Design review of a minibinder against a polymerase beta nucleotidyltransferase domain

The target was a polymerase beta nucleotidyltransferase domain-containing protein from the Parcubacteria group.

Target sequence: MPQKLSSQVIKTQLATVLAKHPSVVVAYIFGSYASGGVGPLSDLDLAVYLDYNQVPEQKARQEMIADIRDELVRALKIGENLDLICLNDATPFLLHEIVYKGKIIYNVDDGVRAHFEAQAMGKWLDWKWYDDQFNQAILENINRPILDICQIKQLFSN

Starting binder: MRRIVRLDQEFFEKYQRAKRIFLEALENEESMGEEEKREAKERLKEAHNEANQTFRELKEAMASR

Folding the sequences together gives this model.
Amino acid sequence: MPQKLSSQVIKTQLATVLAKHPSVVVAYIFGSYASGGVGPLSDLDLAVYLDYNQVPEQKARQEMIADIRDELVRALKIGENLDLICLNDATPFLLHEIVYKGKIIYNVDDGVRAHFEAQAMGKWLDWKWYDDQFNQAILENINRPILDICQIKQLFSN
Amino acid sequence: MRRIVRLDQEFFEKYQRAKRIFLEALENEESMGEEEKREAKERLKEAHNEANQTFRELKEAMASR
Repeated sequence: MPQKLSSQVIKTQLATVLAKHPSVVVAYIFGSYASGGVGPLSDLDLAVYLDYNQVPEQKARQEMIADIRDELVRALKIGENLDLICLNDATPFLLHEIVYKGKIIYNVDDGVRAHFEAQAMGKWLDWKWYDDQFNQAILENINRPILDICQIKQLFSN
Repeated sequence: MRRIVRLDQEFFEKYQRAKRIFLEALENEESMGEEEKREAKERLKEAHNEANQTFRELKEAMASR
């Protein structure tokens, strides 16, 4: 059963559950709940960023995400309408969509969050620059200026 | 949300493949004849289209949420 949960109700219940997990650094809502376009079939889409030092292995992060999701389902009573994504394992596009277009709902420390968000933006801009160069090359065939080629090779060398 | 995560990873893999093909063409450009350049362009176009198709699917999946 889809629920029209207010941002305030979601924040309060999320904070209670997430506070039990010290590895959770920041969490976001995205999709219709973030934009305010919630309908009867809308899912609650959540994403969390975990401290790499506490949970460095991907398998352990996935297990923790499953545990956190189960706790949230019990607390919010919206199981079939709740999804949870691990931001540590998202690619640059998905990471940017959630961080930039989503709404922050849980945050341990403003400085840690700001650092994470700056890193996320940097990864997206690097990807976007490569994507733009690739699309331009397709439109203009393979013949590109030498300066552009040197910039591309330098970025991929790093 | 398994679909969004799956599409995200598929898109990234296809994009990385397209990017690798693109960089190889750039590195070999000086030694390529015109036919080789046309063949490289067609390979790039195909790889790009595959990535873009998955990207559109990913965007549609995210928009429906």

Every structure and outcome here is a computed prediction, not a laboratory measurement.

The first mutant carried F11→H in the binder's first helix, where phenylalanine rested against target W127. When this change was introduced, predicted binding improved, and the mutant became the working design. Histidine kept a flat ring against W127, and the unchanged contact did not explain the gain.

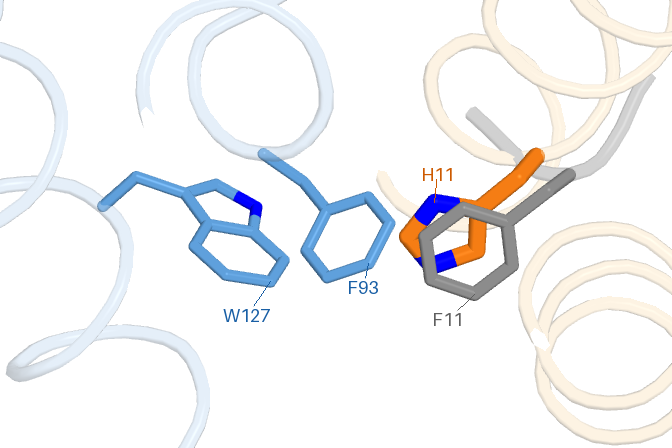
F11→H beside target F93 and W127, with the old side chain in gray, the new one in orange and target residues in blue. Throughout, dashed lines are the polar contacts of just the one model drawn; a bond that most other predictions lack is treated as absent in the text.

The next mutant combined E29→Q and M62→A. Binder E29 lay against target I149, and M62, in the second helix, against target L94. The pair was predicted to impair binding severely and was dropped. No reliable bound arrangement emerged. Alanine may have left a hydrophobic gap beside L94, but the two changes could not be separated.

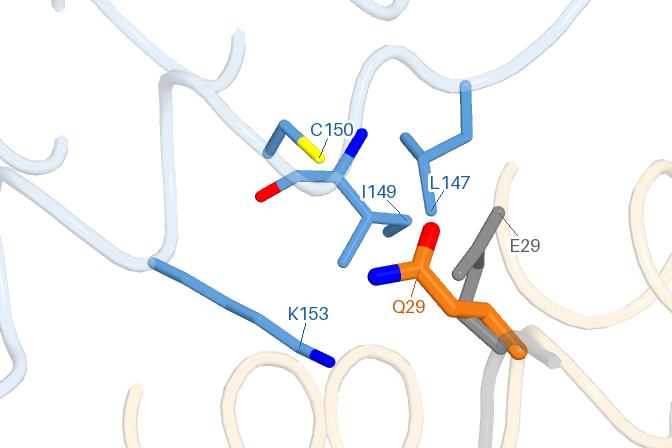
E29→Q, overlaid on the earlier design's pose, near target L147, I149, C150 and K153.

D8→T replaced a first-helix aspartate that hydrogen-bonded to both the backbone and side chain of target T91 and touched L94. For this binder, the change greatly hindered predicted binding and was rejected. The complex could no longer be modelled with confidence. Threonine, short and uncharged, probably could not reproduce the carboxylate's hydrogen bonds.

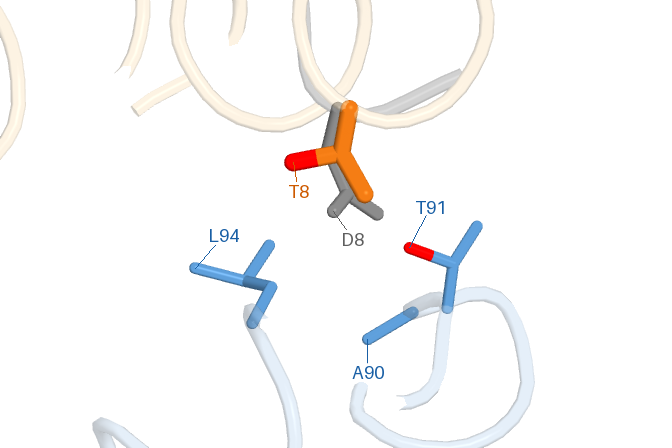
D8→T, overlaid on the earlier design's pose, beside target A90, T91 and L94.

R65→H altered the binder's C-terminal residue, which formed salt bridges with target D43, D45 and D83 and backbone hydrogen bonds with S32. With this change in the working design, predicted binding declined sharply, so arginine stayed. The mutant had no dependable placement. Histidine is shorter and mostly neutral, likely a poor partner for a cluster of acids.

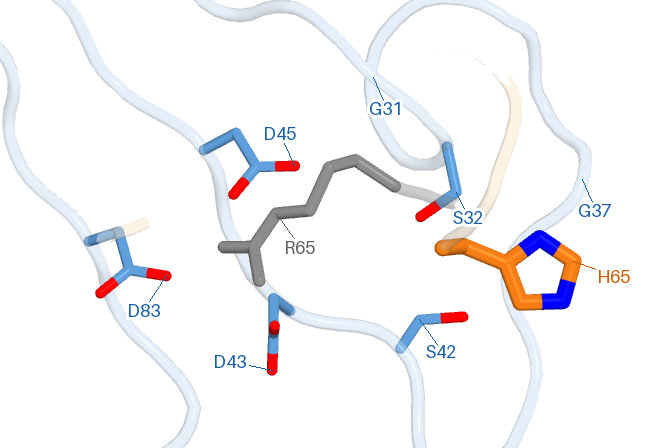
R65→H among target S32, D43, D45 and D83.

D8→E lengthened the binder aspartate that held target T91 and touched L94. The change was predicted to impair binding heavily and was discarded. Again the binder's position was uncertain. Because the charge was preserved, the result suggested that the site depends on precise reach, with one extra methylene enough to misplace the carboxylate.

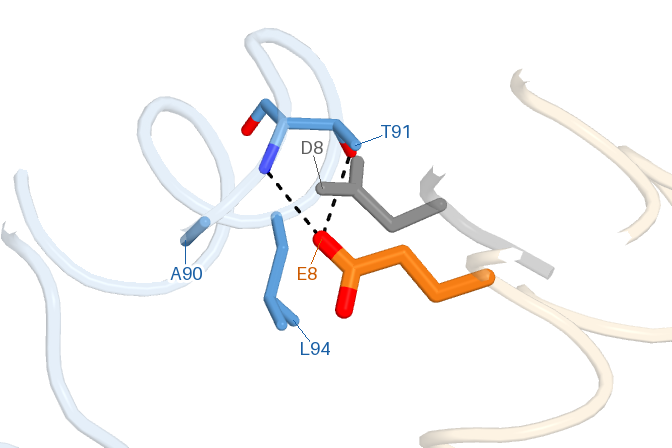
D8→E beside target A90, T91 and L94.

R2→S and H11→W came together. Binder R2, in the N-terminal loop, had no consistent partner, while H11 lay against target W127. The pair helped predicted binding and was carried forward. Tryptophan spanned target T91, F93 and W127, and serine grazed D83, although binder M1 lost its contacts. The larger ring plausibly filled this aromatic patch better, but neither change was tested alone.

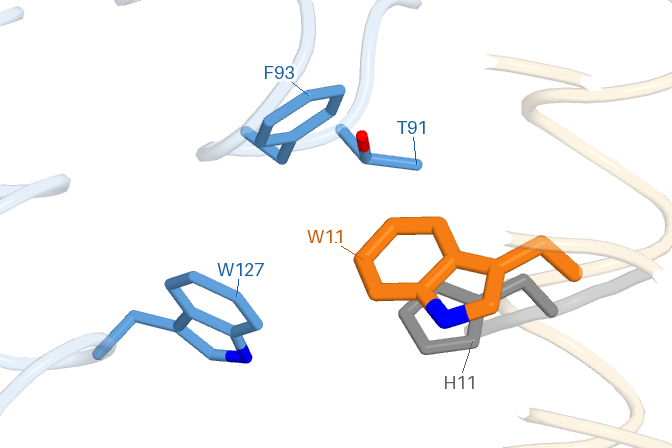
H11→W among target T91, F93 and W127.

K19→V changed a first-helix lysine that touched target F134. When it was introduced, predicted binding improved, and valine joined the working design. It contacted target Y130, F134 and F156, and the binder shifted, bringing its Y15 onto F134 and F156 while its F22 lost some contacts. A compact hydrophobic group probably suited this aromatic surface better than a long, charged one.

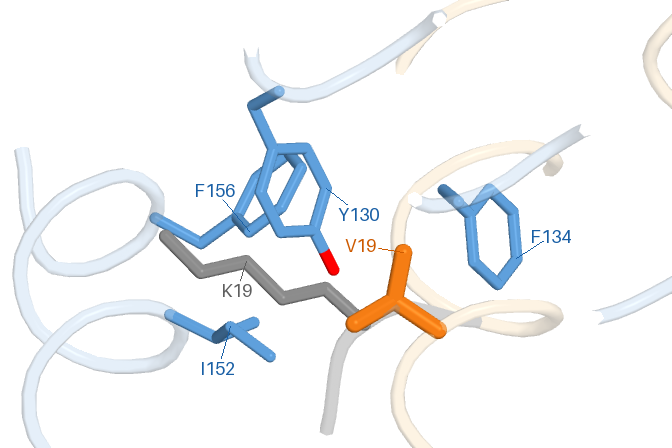
K19→V near target Y130, F134, I152 and F156.

Another mutant paired E29→K with K41→N. Binder E29 now only brushed target N143, and K41, in the second helix, leaned on I142. The pair made little difference to predicted binding and was not kept. The new lysine hydrogen-bonded to the backbone of N143, and the asparagine to that of I142 while also touching N141. Such bonds on an exposed loop may do little more than replace bonds to water.

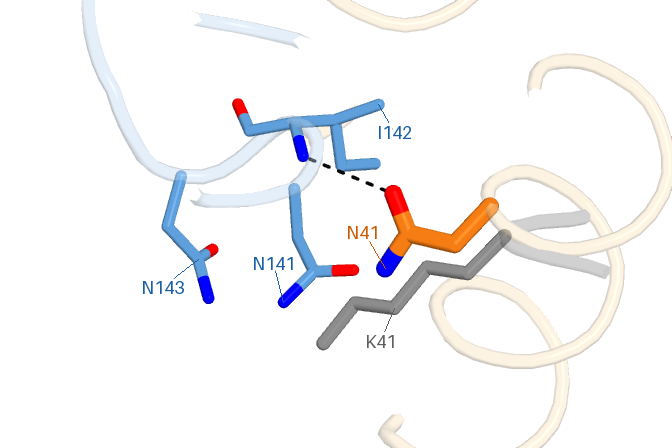
K41→N beside target N141, I142 and N143.

I4→E was tried with A40→Y. Binder I4 sat against target L94, and A40 made only slight contact with I142. For this binder, the pair strongly hindered predicted binding and was set aside. Glutamate scarcely reached L94, tyrosine found no stable partner, and binder V19 traded target Y130 and F156 for I149 and I152. A charge on the hydrophobic L94 surface was a plausible cause, though the tyrosine may have contributed.

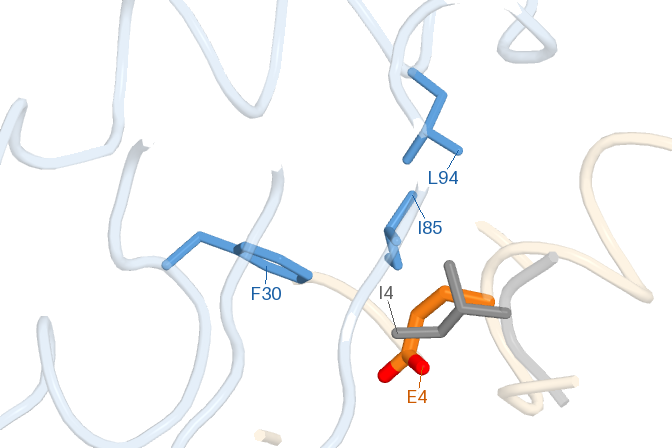
I4→E near target F30, I85 and L94.

A40→M and K41→N changed neighboring binder residues, the first grazing target I142 and the second resting on it. With both introduced, predicted binding held about steady, and the working design stood. Methionine made no lasting contact, and asparagine only skimmed target N141. This end of the second helix appeared to offer little to either replacement.

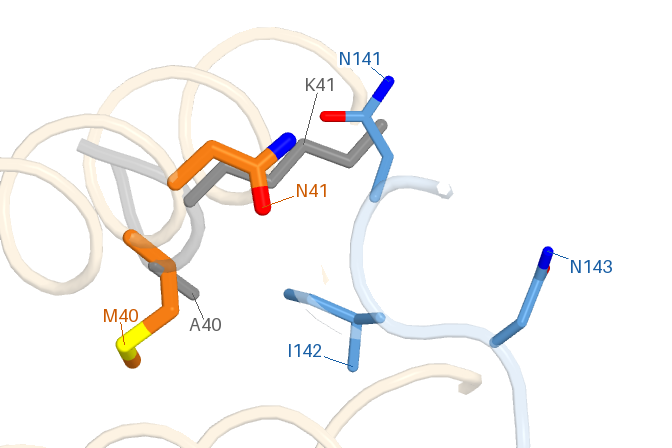
K41→N and A40→M near target N141, I142 and N143.

E29→Y put an aromatic ring where the binder's glutamate lightly touched target N143. The change was predicted to impair binding severely and was dropped. No trustworthy complex was obtained. The old contact was too slight to explain this, and lysine had been tolerated here alongside K41→N, so the ring's bulk may have been the problem.

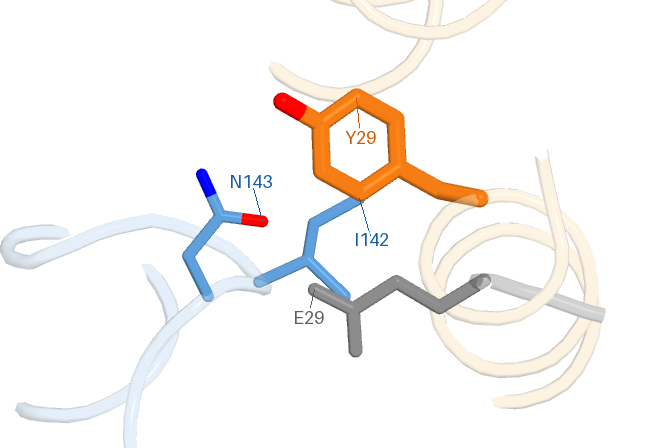
E29→Y, overlaid on the earlier design's pose, near target I142 and N143.

L58→Y enlarged a second-helix leucine that lay against target F93. For this binder, it hindered predicted binding, and leucine was retained. Tyrosine still touched F93 but gained no new partner, while binder Y15 and V19 lost target F156, and L23 lost I152. Those distant contacts also vanished in the neutral A40→M, K41→N mutant, so a poorer local fit seemed the likelier reason.

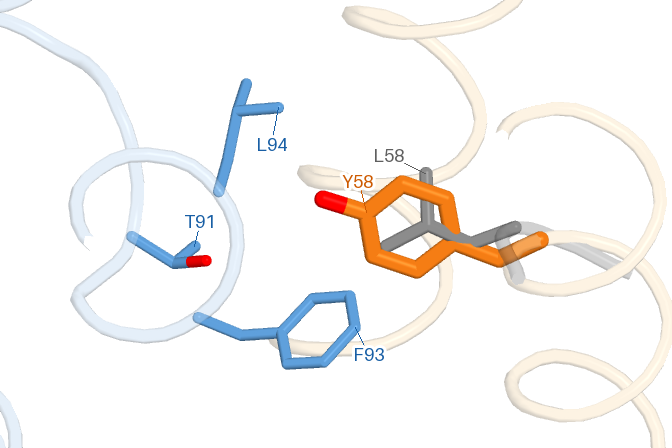
L58→Y near target T91, F93 and L94.

L26→N replaced a first-helix leucine in marginal contact with target I142. When it was introduced, predicted binding stayed about level, and it was not adopted. Asparagine touched target N143 and hydrogen-bonded to the backbone of R144. Elsewhere, binder Q16 gained target I149 and K153 while F12 lost T91, so gains and losses may have cancelled.

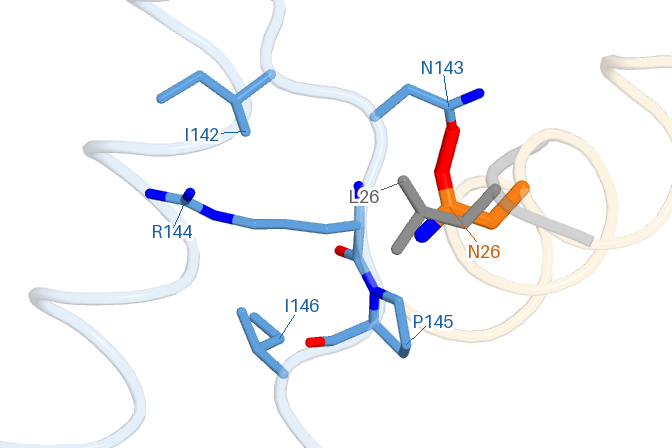
L26→N beside the target loop from I142 to I146.

S2→Y was combined with W11→H. Binder S2 touched target D83, and W11 covered T91, F93 and W127. The pair was predicted to impair binding greatly and was rejected. Neither new residue held a steady contact, and binder R65 no longer nestled against target D45. Losing the broad tryptophan ring probably mattered, but histidine had served in an earlier design, so the tyrosine or the shifted pose may have shared the blame.

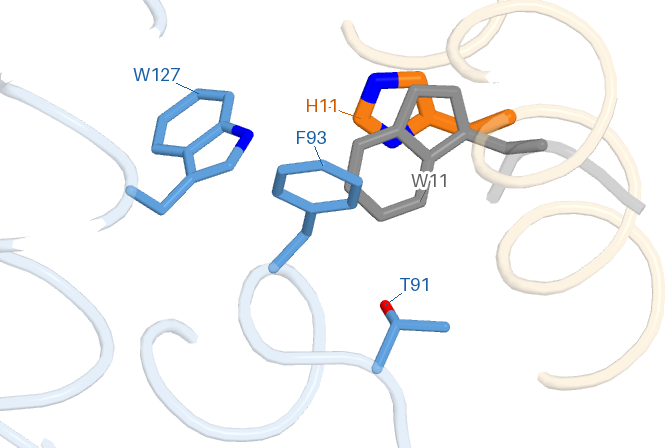
W11→H near target T91, F93 and W127.

D8→Y placed a large ring at the binder position that hydrogen-bonded to target T91 and touched L94. The change badly hindered predicted binding and was discarded. As with threonine and glutamate, no credible bound pose remained. Together these results pointed to a need for aspartate's particular length and hydrogen-bonding geometry.

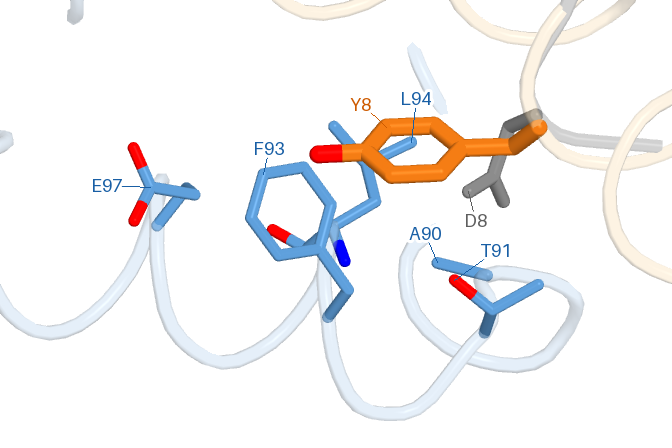
D8→Y, overlaid on the earlier design's pose, near target T91, F93, L94 and E97.

L23→W and M62→Y enlarged a residue in each helix. Binder L23 touched target I152, and M62 touched F30, L94 and E97. With both introduced, predicted binding held roughly steady, and neither was kept. Tryptophan contacted target L147 and D148 and hydrogen-bonded to the L147 backbone. Tyrosine kept methionine's partners, added I98 and bonded to the E97 backbone. Losses elsewhere, including binder K41's contact with target I142, may have offset these additions.

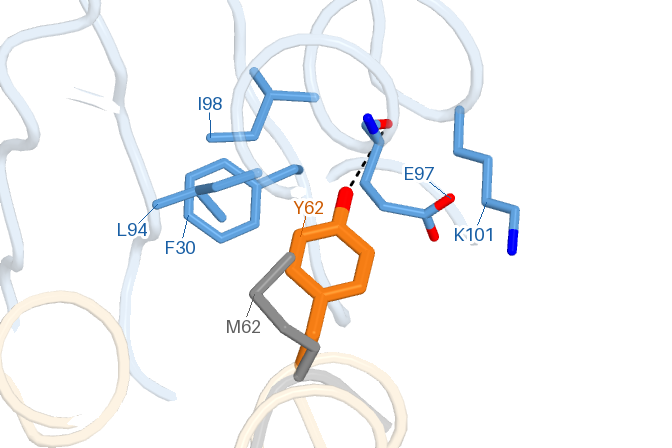
M62→Y among target F30, L94, E97, I98 and K101.

L26→E came with R65→K. Binder L26 grazed target I142, while R65 bonded to S32 and bridged to D43, D45 and D83. The pair made no clear difference to predicted binding, so the working design was unchanged. Glutamate had no regular partner, but lysine preserved the salt bridges and the bonding to S32. Set beside the histidine result, this suggested that the acidic cluster needs a long, positively charged side chain, though not necessarily arginine.

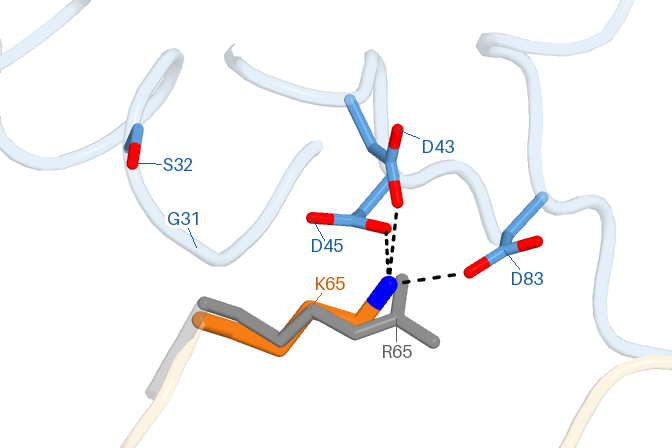
R65→K among target G31, S32, D43, D45 and D83.

F22→Y and L26→F changed residues a turn apart in the first helix. Binder F22 lay against target F134 and A137, and L26 just reached I142. For this binder, the pair helped predicted binding and was adopted. Tyrosine kept both partners, added target I142 and I146, and hydrogen-bonded to the R144 backbone. Phenylalanine lay along the loop from I142 to P145, and binder F12, Y15 and V19 gained target I149. The rings probably gripped the loop together, though their separate shares were unknown.

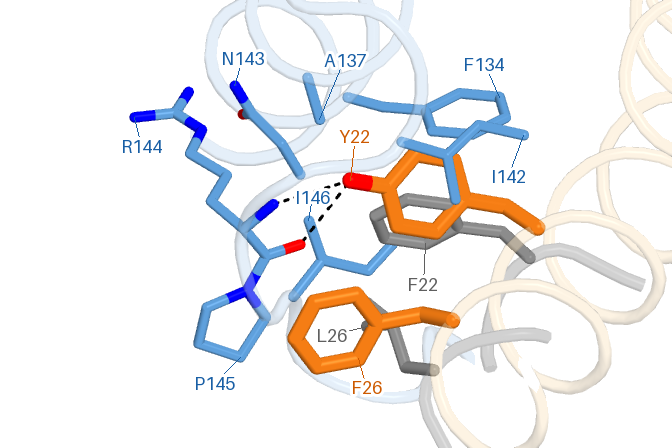
F22→Y and L26→F beside target F134, A137 and the loop from I142 to I146.

That mutant was the best design overall. It differed from the start by R2→S, F11→W, K19→V, F22→Y and L26→F, and its predicted binding was far better, with a confidently modelled interface.

Final binder: MSRIVRLDQEWFEKYQRAVRIYLEAFENEESMGEEEKREAKERLKEAHNEANQTFRELKEAMASR

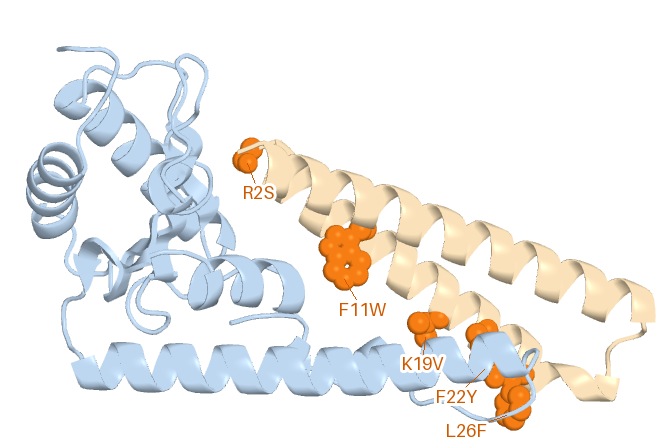
The whole final complex, with the target in pale blue, the binder in pale orange and side chains that differ from the start as orange spheres.

The predictions favored two polar anchors on this target. One was aspartate at binder position 8, hydrogen-bonded to target T91, where no tested substitute was tolerated. The other was arginine or lysine at binder position 65, facing target D43, D45 and D83.

The rest of the favored interface was largely hydrophobic. Binder W11 spanned target T91, F93 and W127, V19 sat against Y130 and F134, and Y22 and F26 covered the loop from I142 to I146. Binder I4 and M62 covered target L94, while F55 and L58 met F93. Of these residues, only V19 and L58 had single-change comparisons to support them.

The predictions argued against replacing binder D8, and against histidine at 65 or tyrosine at 29 or 58. Paired changes also cast doubt on glutamate at 4, alanine at 62 and tyrosine at 2. Extra hydrogen bonds did not by themselves signal better predicted binding, which more often improved when a hydrophobic side chain covered more of the target with both anchors intact.